Researcher: The target is a DRTGG domain-containing protein from Rhodococcus: MTISAEVNCVETASRTRRVLFVGRPGAGTELTRWVALRQWASDRGIESITECEGDVVCAIATEDVLDGLCSPSDAMAMQLARARGVPCVGVRDAHVLQDAI

The starting antibody Fv, numbered sequentially along each chain, is: VH: DVQLQESGPSLVKPSQTLSLTCSVTGDYAQYLAVSWIRKFPGNRLEYMGYVRLSGKTYYNPSLKSRISITRDTSKNQYYLDLNSVTTEDTATYYCANAGLDYWGQGTLVTVSA VL: DIVLTQSPATLSVTPGNSVSLSCRASQSVGNKLHWYQQKSHESPRLLIKAASTRISGIPSRFSGSGSGTDFTLSINSVETEDFGMYFCQQDYTENPTFGGGTKLEIK

Predicted structure:
């Protein structure tokens, strides 16, 4: 009845890559980089998400989130990303994402 | 969800150190920094300080000479030490996450001879 | 320190009527102004974050407005469970401060 095995293989090969963005960027350089990263992803068909679902290649977090000054929902997003083995980097270090993607 | 609970003595003598523990539990508790807040008789709230996950601290300038906030990462416990207390330190003490979304129940500490 | 002045100190209201609570900051805090409710024998409960963002689970009769130095918490059609203390709090600076509170009581 279902034909999902062959469709899944093709869909996996063509699935949209996703980047998880966590937190609210501070003013200045962090905000500028945050906005540029979201635009860069959009230009390449990479989906920007706020919940860790699907094919997540990286999580980008603000410095406050990395240091625990965050909402409970941000903390939950970080827990899920780390439990799934998703690399988590700060906005400042996100050039690694641009180099790899 | 995250739950916070304060514990420690309810009575402290003047000139001693007030020491409290905040125990944090929940699915993502290890990703949330903790703050301490106190409420004086008469309903005045005072933010005391926090400790970040990195161990960096912030202390209210009015308390900076007397306060220490620390954490034990393996236990998800946070500690408040307030030195050289006086009767004016009598208050209900709360711990909360740094964003002040979740608060403990509070513990009344009386400073009395 | 940024001083937050709440007014009135006490507000008596009949259930079903609407009220507004004021918080005035001694200098601009942008939208970094938050509202808490504290009922007798309970811990503070966050109602409104960033001046106007209602927290999940908070009834829609609560709303916040304002920016800079003047902020308002509005409660449409006050219910009996709404009585208690209300505090504003700023975290614009590294030294967060609270207002003195408004007591909402039954008329």
């Amino acid at each position: 009845m279902t034909i999902s095995a062959e469709v899944n293989c093709v869909e996996t090969a063509s699935r949209t890559r996703r980047v998880l963005f966590v937190g609210r960027p501070g003013a200045g350089t962090e905000l500028t980089r945050w906005v540029a990263l979201r635009q860069w992803a959009s230009d390449r068909g990479i989906e920007s998400i706020t919940e860790c679902e699907g094919d997540v290649v990286c999580a980008i977090a603000t410095e406050d989130v990395l240091d625990g000054l965050c909402s409970p929902s941000d903390a939950m997003a970080m827990q899920l990303a780390r439990a799934r083995g998703v690399p988590c980097v700060g906005v400042r270090d996100a050039h690694v994402l641009q180099d790899a993607i | 969800d995250v739950q916070l609970q304060e514990s420690g003595p309810s009575l402290v003598k003047p000139s001693q150190t007030l020491s409290l523990t905040c125990s944090v539990t929940g699915d993502y508790a290890q990703y949330l920094a903790v703050s301490w807040i106190r409420k004086f008789p008469g309903n005045r709230l005072e933010y005391m300080g926090y400790v970040r996950l990195s161990g960096k601290t912030y202390y209210n300038p009015s308390l900076k000479s007397r306060i220490s906030i620390t954490r034990d990462t393996s236990k998800n416990q946070y500690y408040l030490d307030l030195n050289s207390v006086t009767t004016e330190d009598t208050a209900t003490y709360y711990c909360a996450n740094a964003g002040l979304d979740y608060w403990g129940q509070g513990t009344l500490v009386t400073v009395s001879a | 320190d940024i001083v937050l002045t709440q007014s009135p100190a006490t507000l008596s209201v009949t259930p079903g009527n609407s009220v507004s609570l004021s918080c005035r900051a001694s200098q601009s805090v942008g939208n970094k102004l938050h509202w808490y409710q504290q009922k007798s024998h309970e811990s503070p409960r966050l109602l409104i974050k960033a001046a106007s963002t209602r927290i999940s689970g908070i009834p829609s009769r609560f709303s916040g407005s304002g920016s800079g130095t003047d902020f308002t918490l509005s409660i449409n059609s006050v219910e009996t469970e709404d009585f208690g203390m209300y505090f504003c709090q700023q975290d614009y600076t590294e030294n967060p401060t609270f207002g003195g509170g408004t007591k909402l009581e039954i008329k």

Modeller: Every structure and outcome here reflects how a prediction model sees the interface, and none is a lab measurement.

Researcher: The first design pairs VH A33I with R52K. Ala33 lies against target Gly68, their backbones hydrogen bonded, while Arg52 forms salt bridges with target Asp64 and Asp67 and touches Leu69. What happens?

Modeller: Predicted binding is greatly reduced, and the antibody has no reliable placement. Isoleucine may crowd the close backbone approach, and lysine may not span the aspartates as arginine's broad guanidinium group does. Either edit could be responsible.

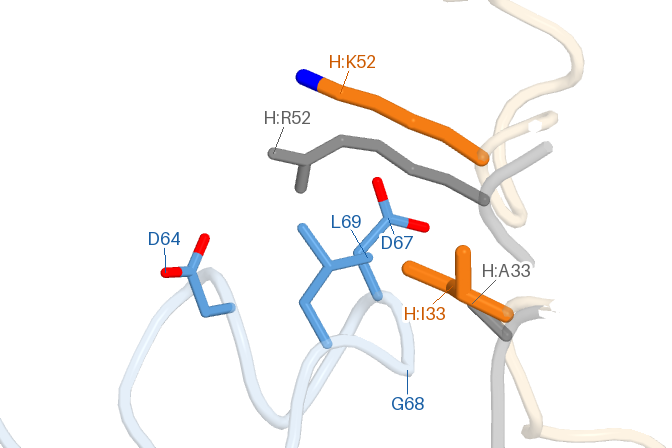
VH A33I and R52K are overlaid on the earlier pose near target Asp64, Asp67, Gly68 and Leu69, with old side chains gray, new ones orange and target residues blue. Here and below, any dashes link polar atoms that lie close in one sampled model; the text counts only contacts that most of the models share.

Researcher: What about VH D27R with L53I? The Asp27 backbone hydrogen bonds to target Gln79. Leu53 bonds through its backbone to target Asp67 and rests against Asp67 and Gly68.

Modeller: This pair is computed to be highly unfavorable, leaving the binding geometry uncertain. Branching near the backbone at VH 53 might disturb those hydrogen bonds, or the charge reversal might unsettle CDR-H1. The starting design remains the current lead.

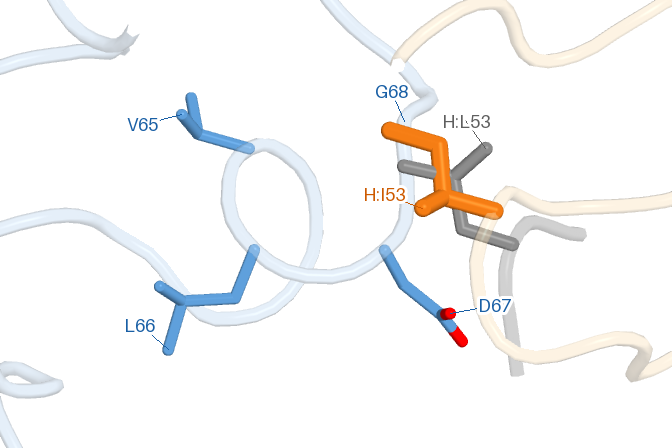
VH L53I is superimposed on the earlier pose beside target Val65, Leu66, Asp67 and Gly68.

Researcher: Next come VH Y28W and Q30E, in CDR-H1. Tyr28 covers target Pro72, Ala75, Met76 and Gln79, with a backbone hydrogen bond to Gln79. Gln30 only grazes that glutamine.

Modeller: Predicted binding is improved, and both edits enter the current lead. Trp28 covers the same helical patch without the hydrogen bond, and Glu30 has no consistent partner. Tryptophan may suit this largely nonpolar surface better than tyrosine, though the gain cannot be assigned to either edit.

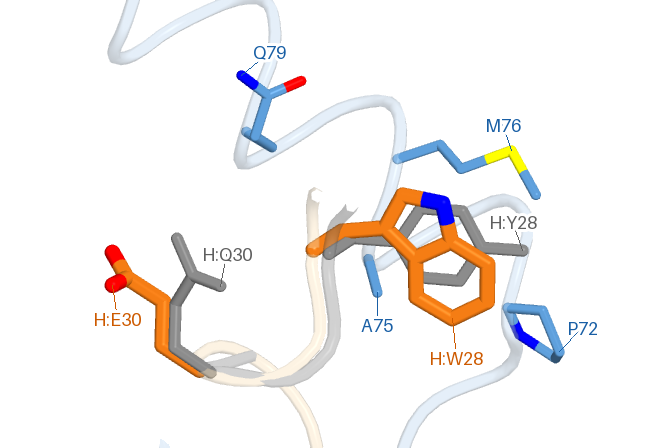
VH Y28W and Q30E appear with target Pro72, Ala75, Met76 and Gln79.

Researcher: In CDR-H3, VH Asn97 just brushes target Cys70. How does N97T fare?

Modeller: By the model, it is far less likely to bind, and no dependable arrangement emerges. So faint a contact does not explain the loss. Asparagine may help shape the loop, and it stays.

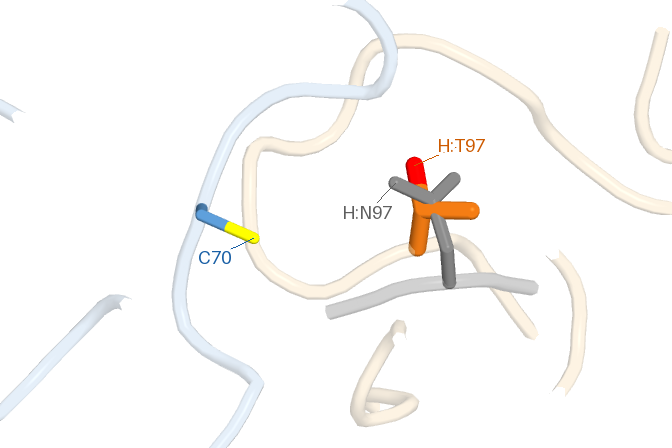
VH N97T is shown beside target Cys70.

Researcher: Take VH R52M with S54E, in CDR-H2. Arg52 pairs with target Asp64 and Asp67, and Ser54 hydrogen bonds to Asp67 through both backbone and side chain.

Modeller: Together they are predicted to weaken binding severely, and the model cannot settle on a complex. Charge is a plausible cause: methionine removes the aspartates' positive partner, while glutamate puts a negative charge where a hydroxyl was. Neither edit is kept.

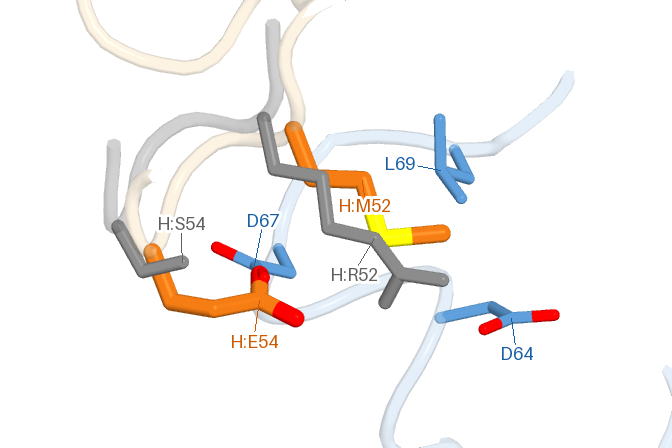
VH R52M and S54E are laid onto the earlier pose near target Asp64, Asp67 and Leu69.

Researcher: And VH L32I with L53S? In the current lead, Leu32 touches target Ala75, while Leu53 lies along target Asp67 and Gly68.

Modeller: Predicted binding is sharply reduced, with no trustworthy contacts to inspect. Serine can offer the same backbone hydrogen bonds but much less nonpolar surface, and isoleucine has a different shape from leucine. Either could loosen the fit, and both leucines remain.

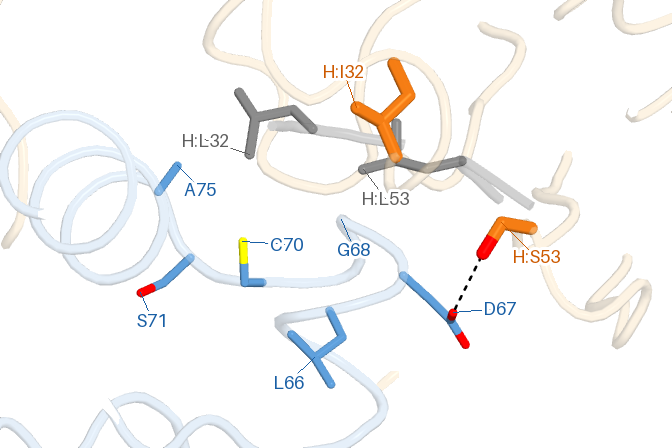
VH L32I and L53S are drawn with target Leu66, Asp67, Gly68, Cys70, Ser71 and Ala75.

Researcher: Suppose the only edit is VH L32R, at that contact with target Ala75.

Modeller: It is computed to be very unfavorable, and the antibody's position becomes uncertain. Alanine's methyl group offers nothing to offset a charge, so a long, charged side chain probably fits poorly here. The current lead stands.

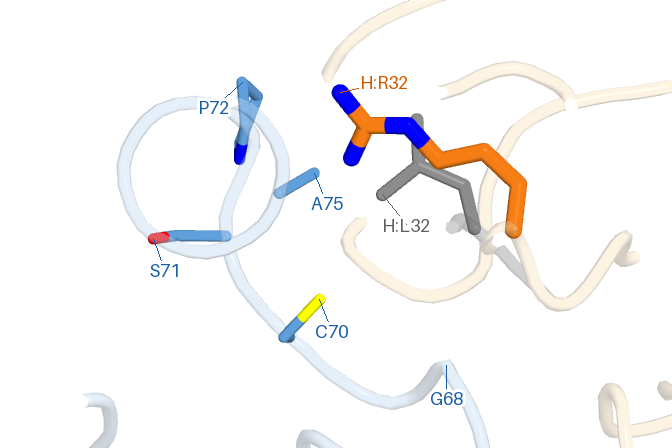
VH L32R is overlaid on the earlier pose among target Gly68, Cys70, Ser71, Pro72 and Ala75.

Researcher: What does VH L53F do alone, where leucine meets target Asp67 and Gly68?

Modeller: The design is much less likely to bind, by the model, which finds no convincing placement. Phenylalanine is also hydrophobic, so shape seems to matter: its rigid ring may keep the backbone from reaching target Asp67. Leucine is retained.

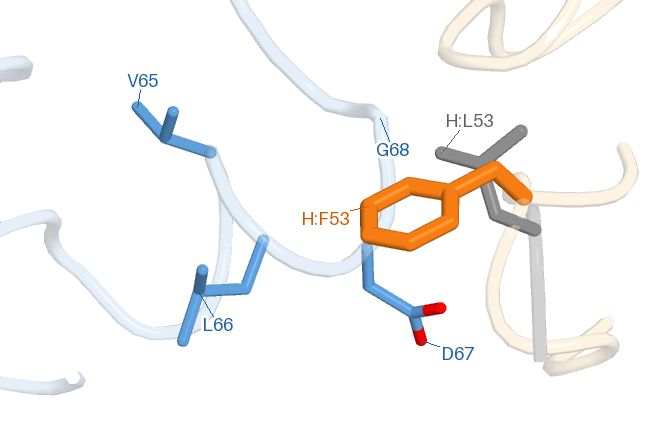
VH L53F is superimposed on the earlier pose next to target Val65, Leu66, Asp67 and Gly68.

Researcher: VH Tyr31 lies across target Ala75, Met78, Gln79 and Arg82. What follows from Y31R?

Modeller: Predicted binding is reduced, so tyrosine stays. Arg31 keeps only the packing against target Met78 and sits near the positive Arg82. Elsewhere, VH Ala33 gains contact with target Leu69, VH Trp28 loses target Pro72, and VL Lys32 comes close to target Arg24. Lost aromatic packing and repulsion between like charges probably both contribute.

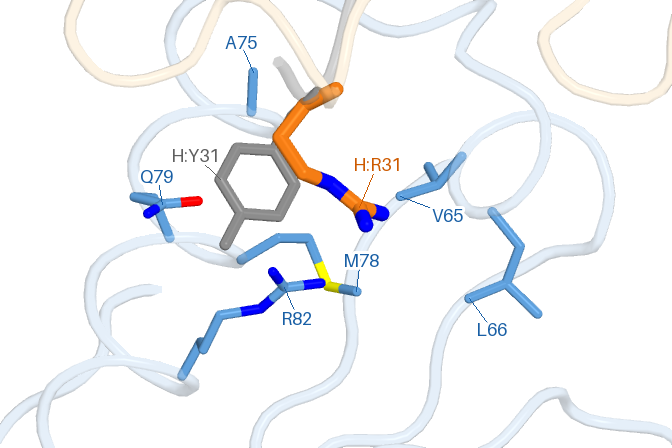
VH Y31R is shown with target residues including Ala75, Met78, Gln79 and Arg82.

Researcher: Consider VH A98F with Y102Q, in CDR-H3. Ala98 scarcely reaches target Leu69, and Tyr102 rests on target Pro72.

Modeller: Predicted binding is essentially unchanged, and the edits are not carried forward. Phe98 makes fuller contact with target Leu69, while Gln102 only skims Pro72. A gain in nonpolar contact may cancel a loss, or both changes may matter little.

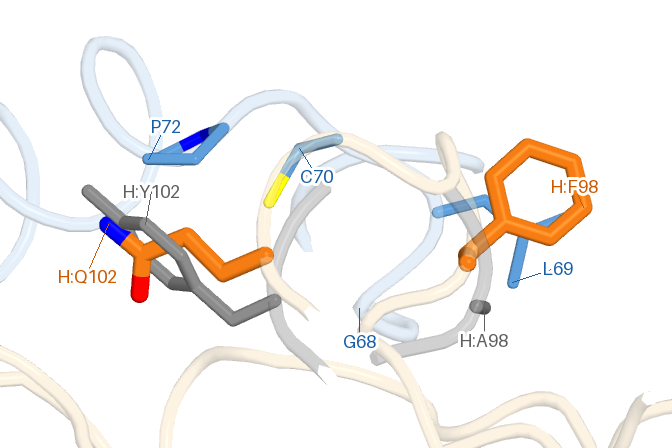
VH A98F and Y102Q appear beside target Gly68, Leu69, Cys70 and Pro72.

Researcher: VH Gly99, in the same loop, has no lasting contact with the target. What about G99M?

Modeller: That edit is predicted to strengthen binding, and it joins Y28W and Q30E in the current lead. Met99 settles against target Leu69 and Cys70. Its flexible, nonpolar side chain probably covers a hydrophobic part of the target loop that glycine cannot reach.

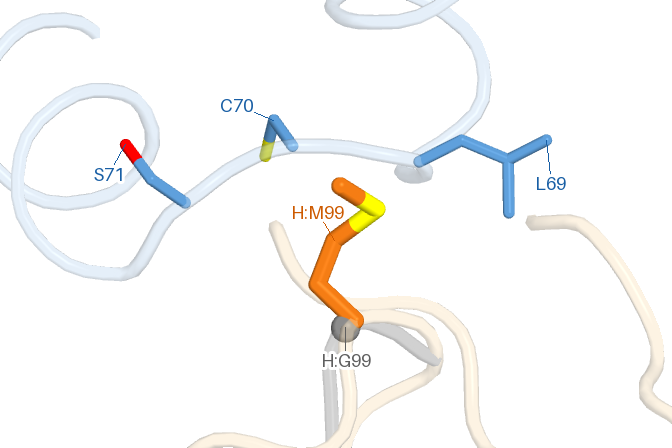
VH G99M is drawn with target Leu69, Cys70 and Ser71.

Researcher: Now VH Y31N with L32K. Tyr31 contacts target Ala75, Met78 and Gln79 and here hydrogen bonds to Arg82. Leu32 also touches target Ala75.

Modeller: The combination is computed to be strongly unfavorable and is dropped. No clear binding geometry remains. Both edits put more polar side chains against the target helix, which likely costs packing, although their separate effects are unknown.

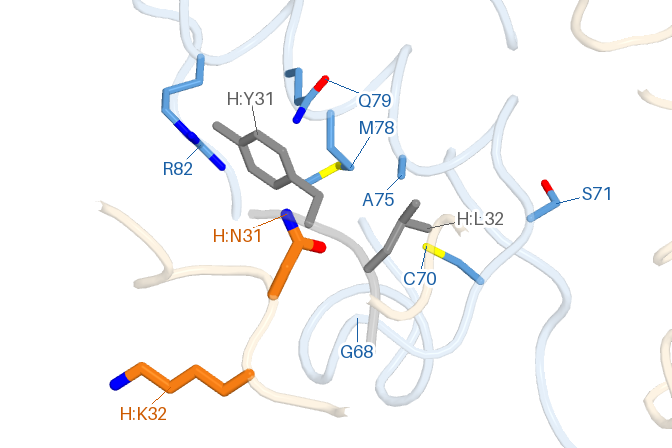
VH Y31N and L32K are shown with target residues including Cys70, Ala75, Met78, Gln79 and Arg82.

Researcher: How about VH R52Y with M99V? Arg52 bridges target Asp64 and Asp67 and touches Leu69, and Met99 lies against target Leu69 and Cys70.

Modeller: The model makes this design far less likely to bind and cannot place it reliably. Tyrosine cannot replace the salt bridges, and valine may be too short to reach the target loop. Every design lacking VH Arg52 fares badly, which suggests it matters, but each carries another edit too. The current lead holds.

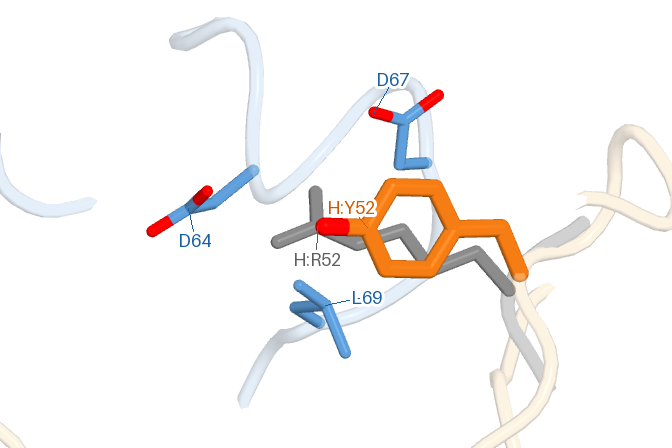
VH R52Y appears near target Asp64, Asp67 and Leu69.

Researcher: VH Trp28 covers target Pro72, Ala75, Met76 and Gln79. What is the effect of W28I?

Modeller: It is computed to be favorable, so Ile28 passes into the current lead. It keeps target Pro72, Ala75 and Met76 and gives up the polar Gln79. This patch apparently rewards a nonpolar fit without requiring a large aromatic ring.

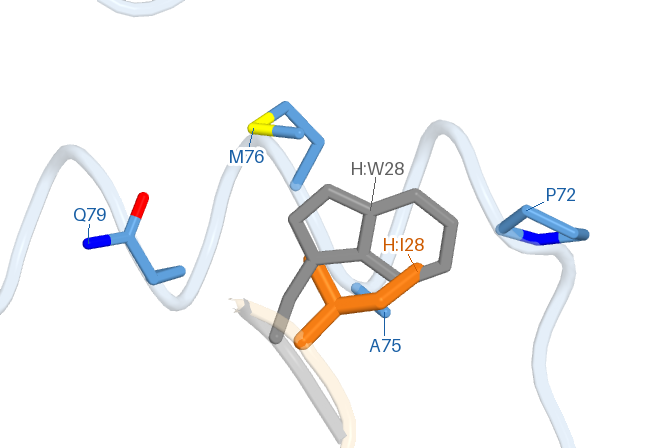
VH W28I is shown against target Pro72, Ala75, Met76 and Gln79.

Researcher: VH Asn97 now lightly brushes target Cys70 and Pro72. What happens with N97G?

Modeller: Predicted binding is greatly reduced, and asparagine is kept. Gly97 has no stable target contact, although VH Leu32 gains target Cys70 and VH Ala98 gains target Leu69. The contacts do not account for the result. Since threonine also fares badly, asparagine may support the conformation of CDR-H3.

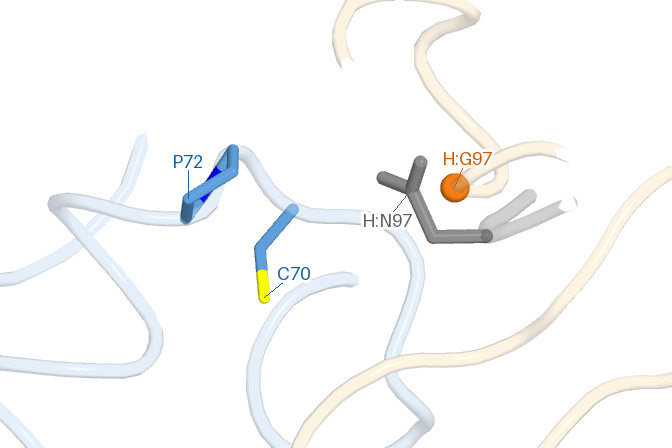
VH N97G is drawn beside target Cys70 and Pro72.

Researcher: And VH L32Q, replacing the leucine against target Ala75?

Modeller: It is predicted to weaken binding substantially. Gln32 still touches target Ala75 and even adds a hydrogen bond to the backbone of target Cys70. That bond may not repay the cost of taking a polar amide out of water, consistent with the poor result for arginine here.

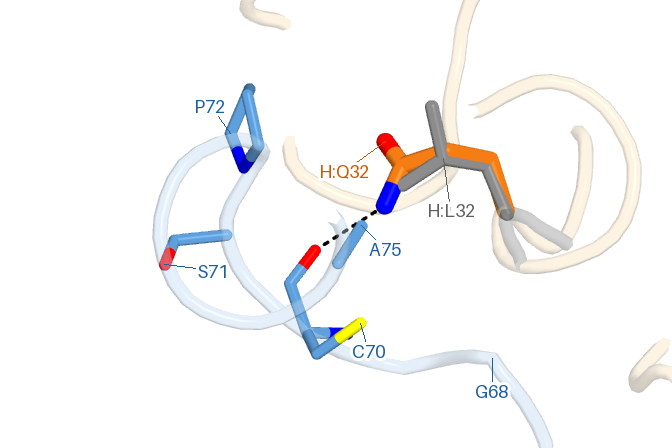
VH L32Q appears among target Gly68, Cys70, Ser71, Pro72 and Ala75.

Researcher: Which design is best overall?

Modeller: The current lead, carrying VH Y28I, Q30E and G99M relative to the start. Its predicted binding is greatly improved, and its interface is modelled with confidence. Its sequence is: VH: DVQLQESGPSLVKPSQTLSLTCSVTGDIAEYLAVSWIRKFPGNRLEYMGYVRLSGKTYYNPSLKSRISITRDTSKNQYYLDLNSVTTEDTATYYCANAMLDYWGQGTLVTVSA VL: DIVLTQSPATLSVTPGNSVSLSCRASQSVGNKLHWYQQKSHESPRLLIKAASTRISGIPSRFSGSGSGTDFTLSINSVETEDFGMYFCQQDYTENPTFGGGTKLEIK

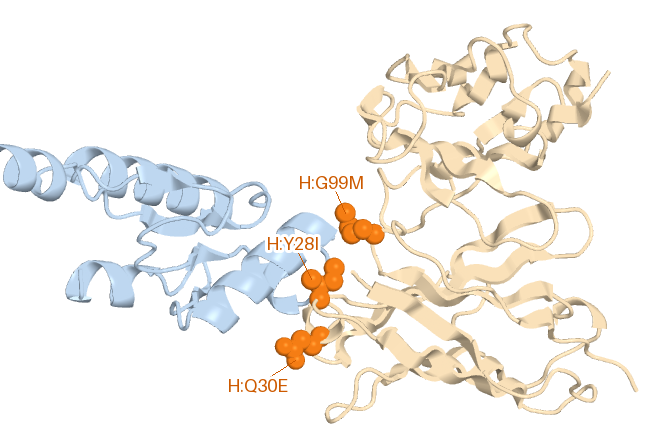
The whole final complex shows the target in pale blue and the binder in pale orange, with side chains that differ from the start as orange spheres.

Researcher: What does this target want from a binder?

Modeller: The predictions favor an interface carried by VH. At target Asp64 and Asp67, they favor the positive Arg52 and the small hydrogen bond donor Ser54, with VH Leu53 and Ala33 bonding through their backbones to target Asp67 and Gly68. Target Leu69 and Cys70 suit a long nonpolar side chain such as VH Met99, with VH Tyr50 also meeting Leu69.

Along the target helix from Pro72 to Arg82, the predictions favor aliphatic VH Ile28 and Leu32 and aromatic Tyr31, while VH Asp101 and Tyr102 rest against Pro72. VH Glu30 forms a salt bridge with target Arg82 in the final model, though its own contribution is never isolated.

They argue against positive charge at VH 31, polar or charged side chains at VH 32, phenylalanine at VH 53 and, less directly, losing VH Arg52. They also favor keeping VH Asn97, however little of the target it touches.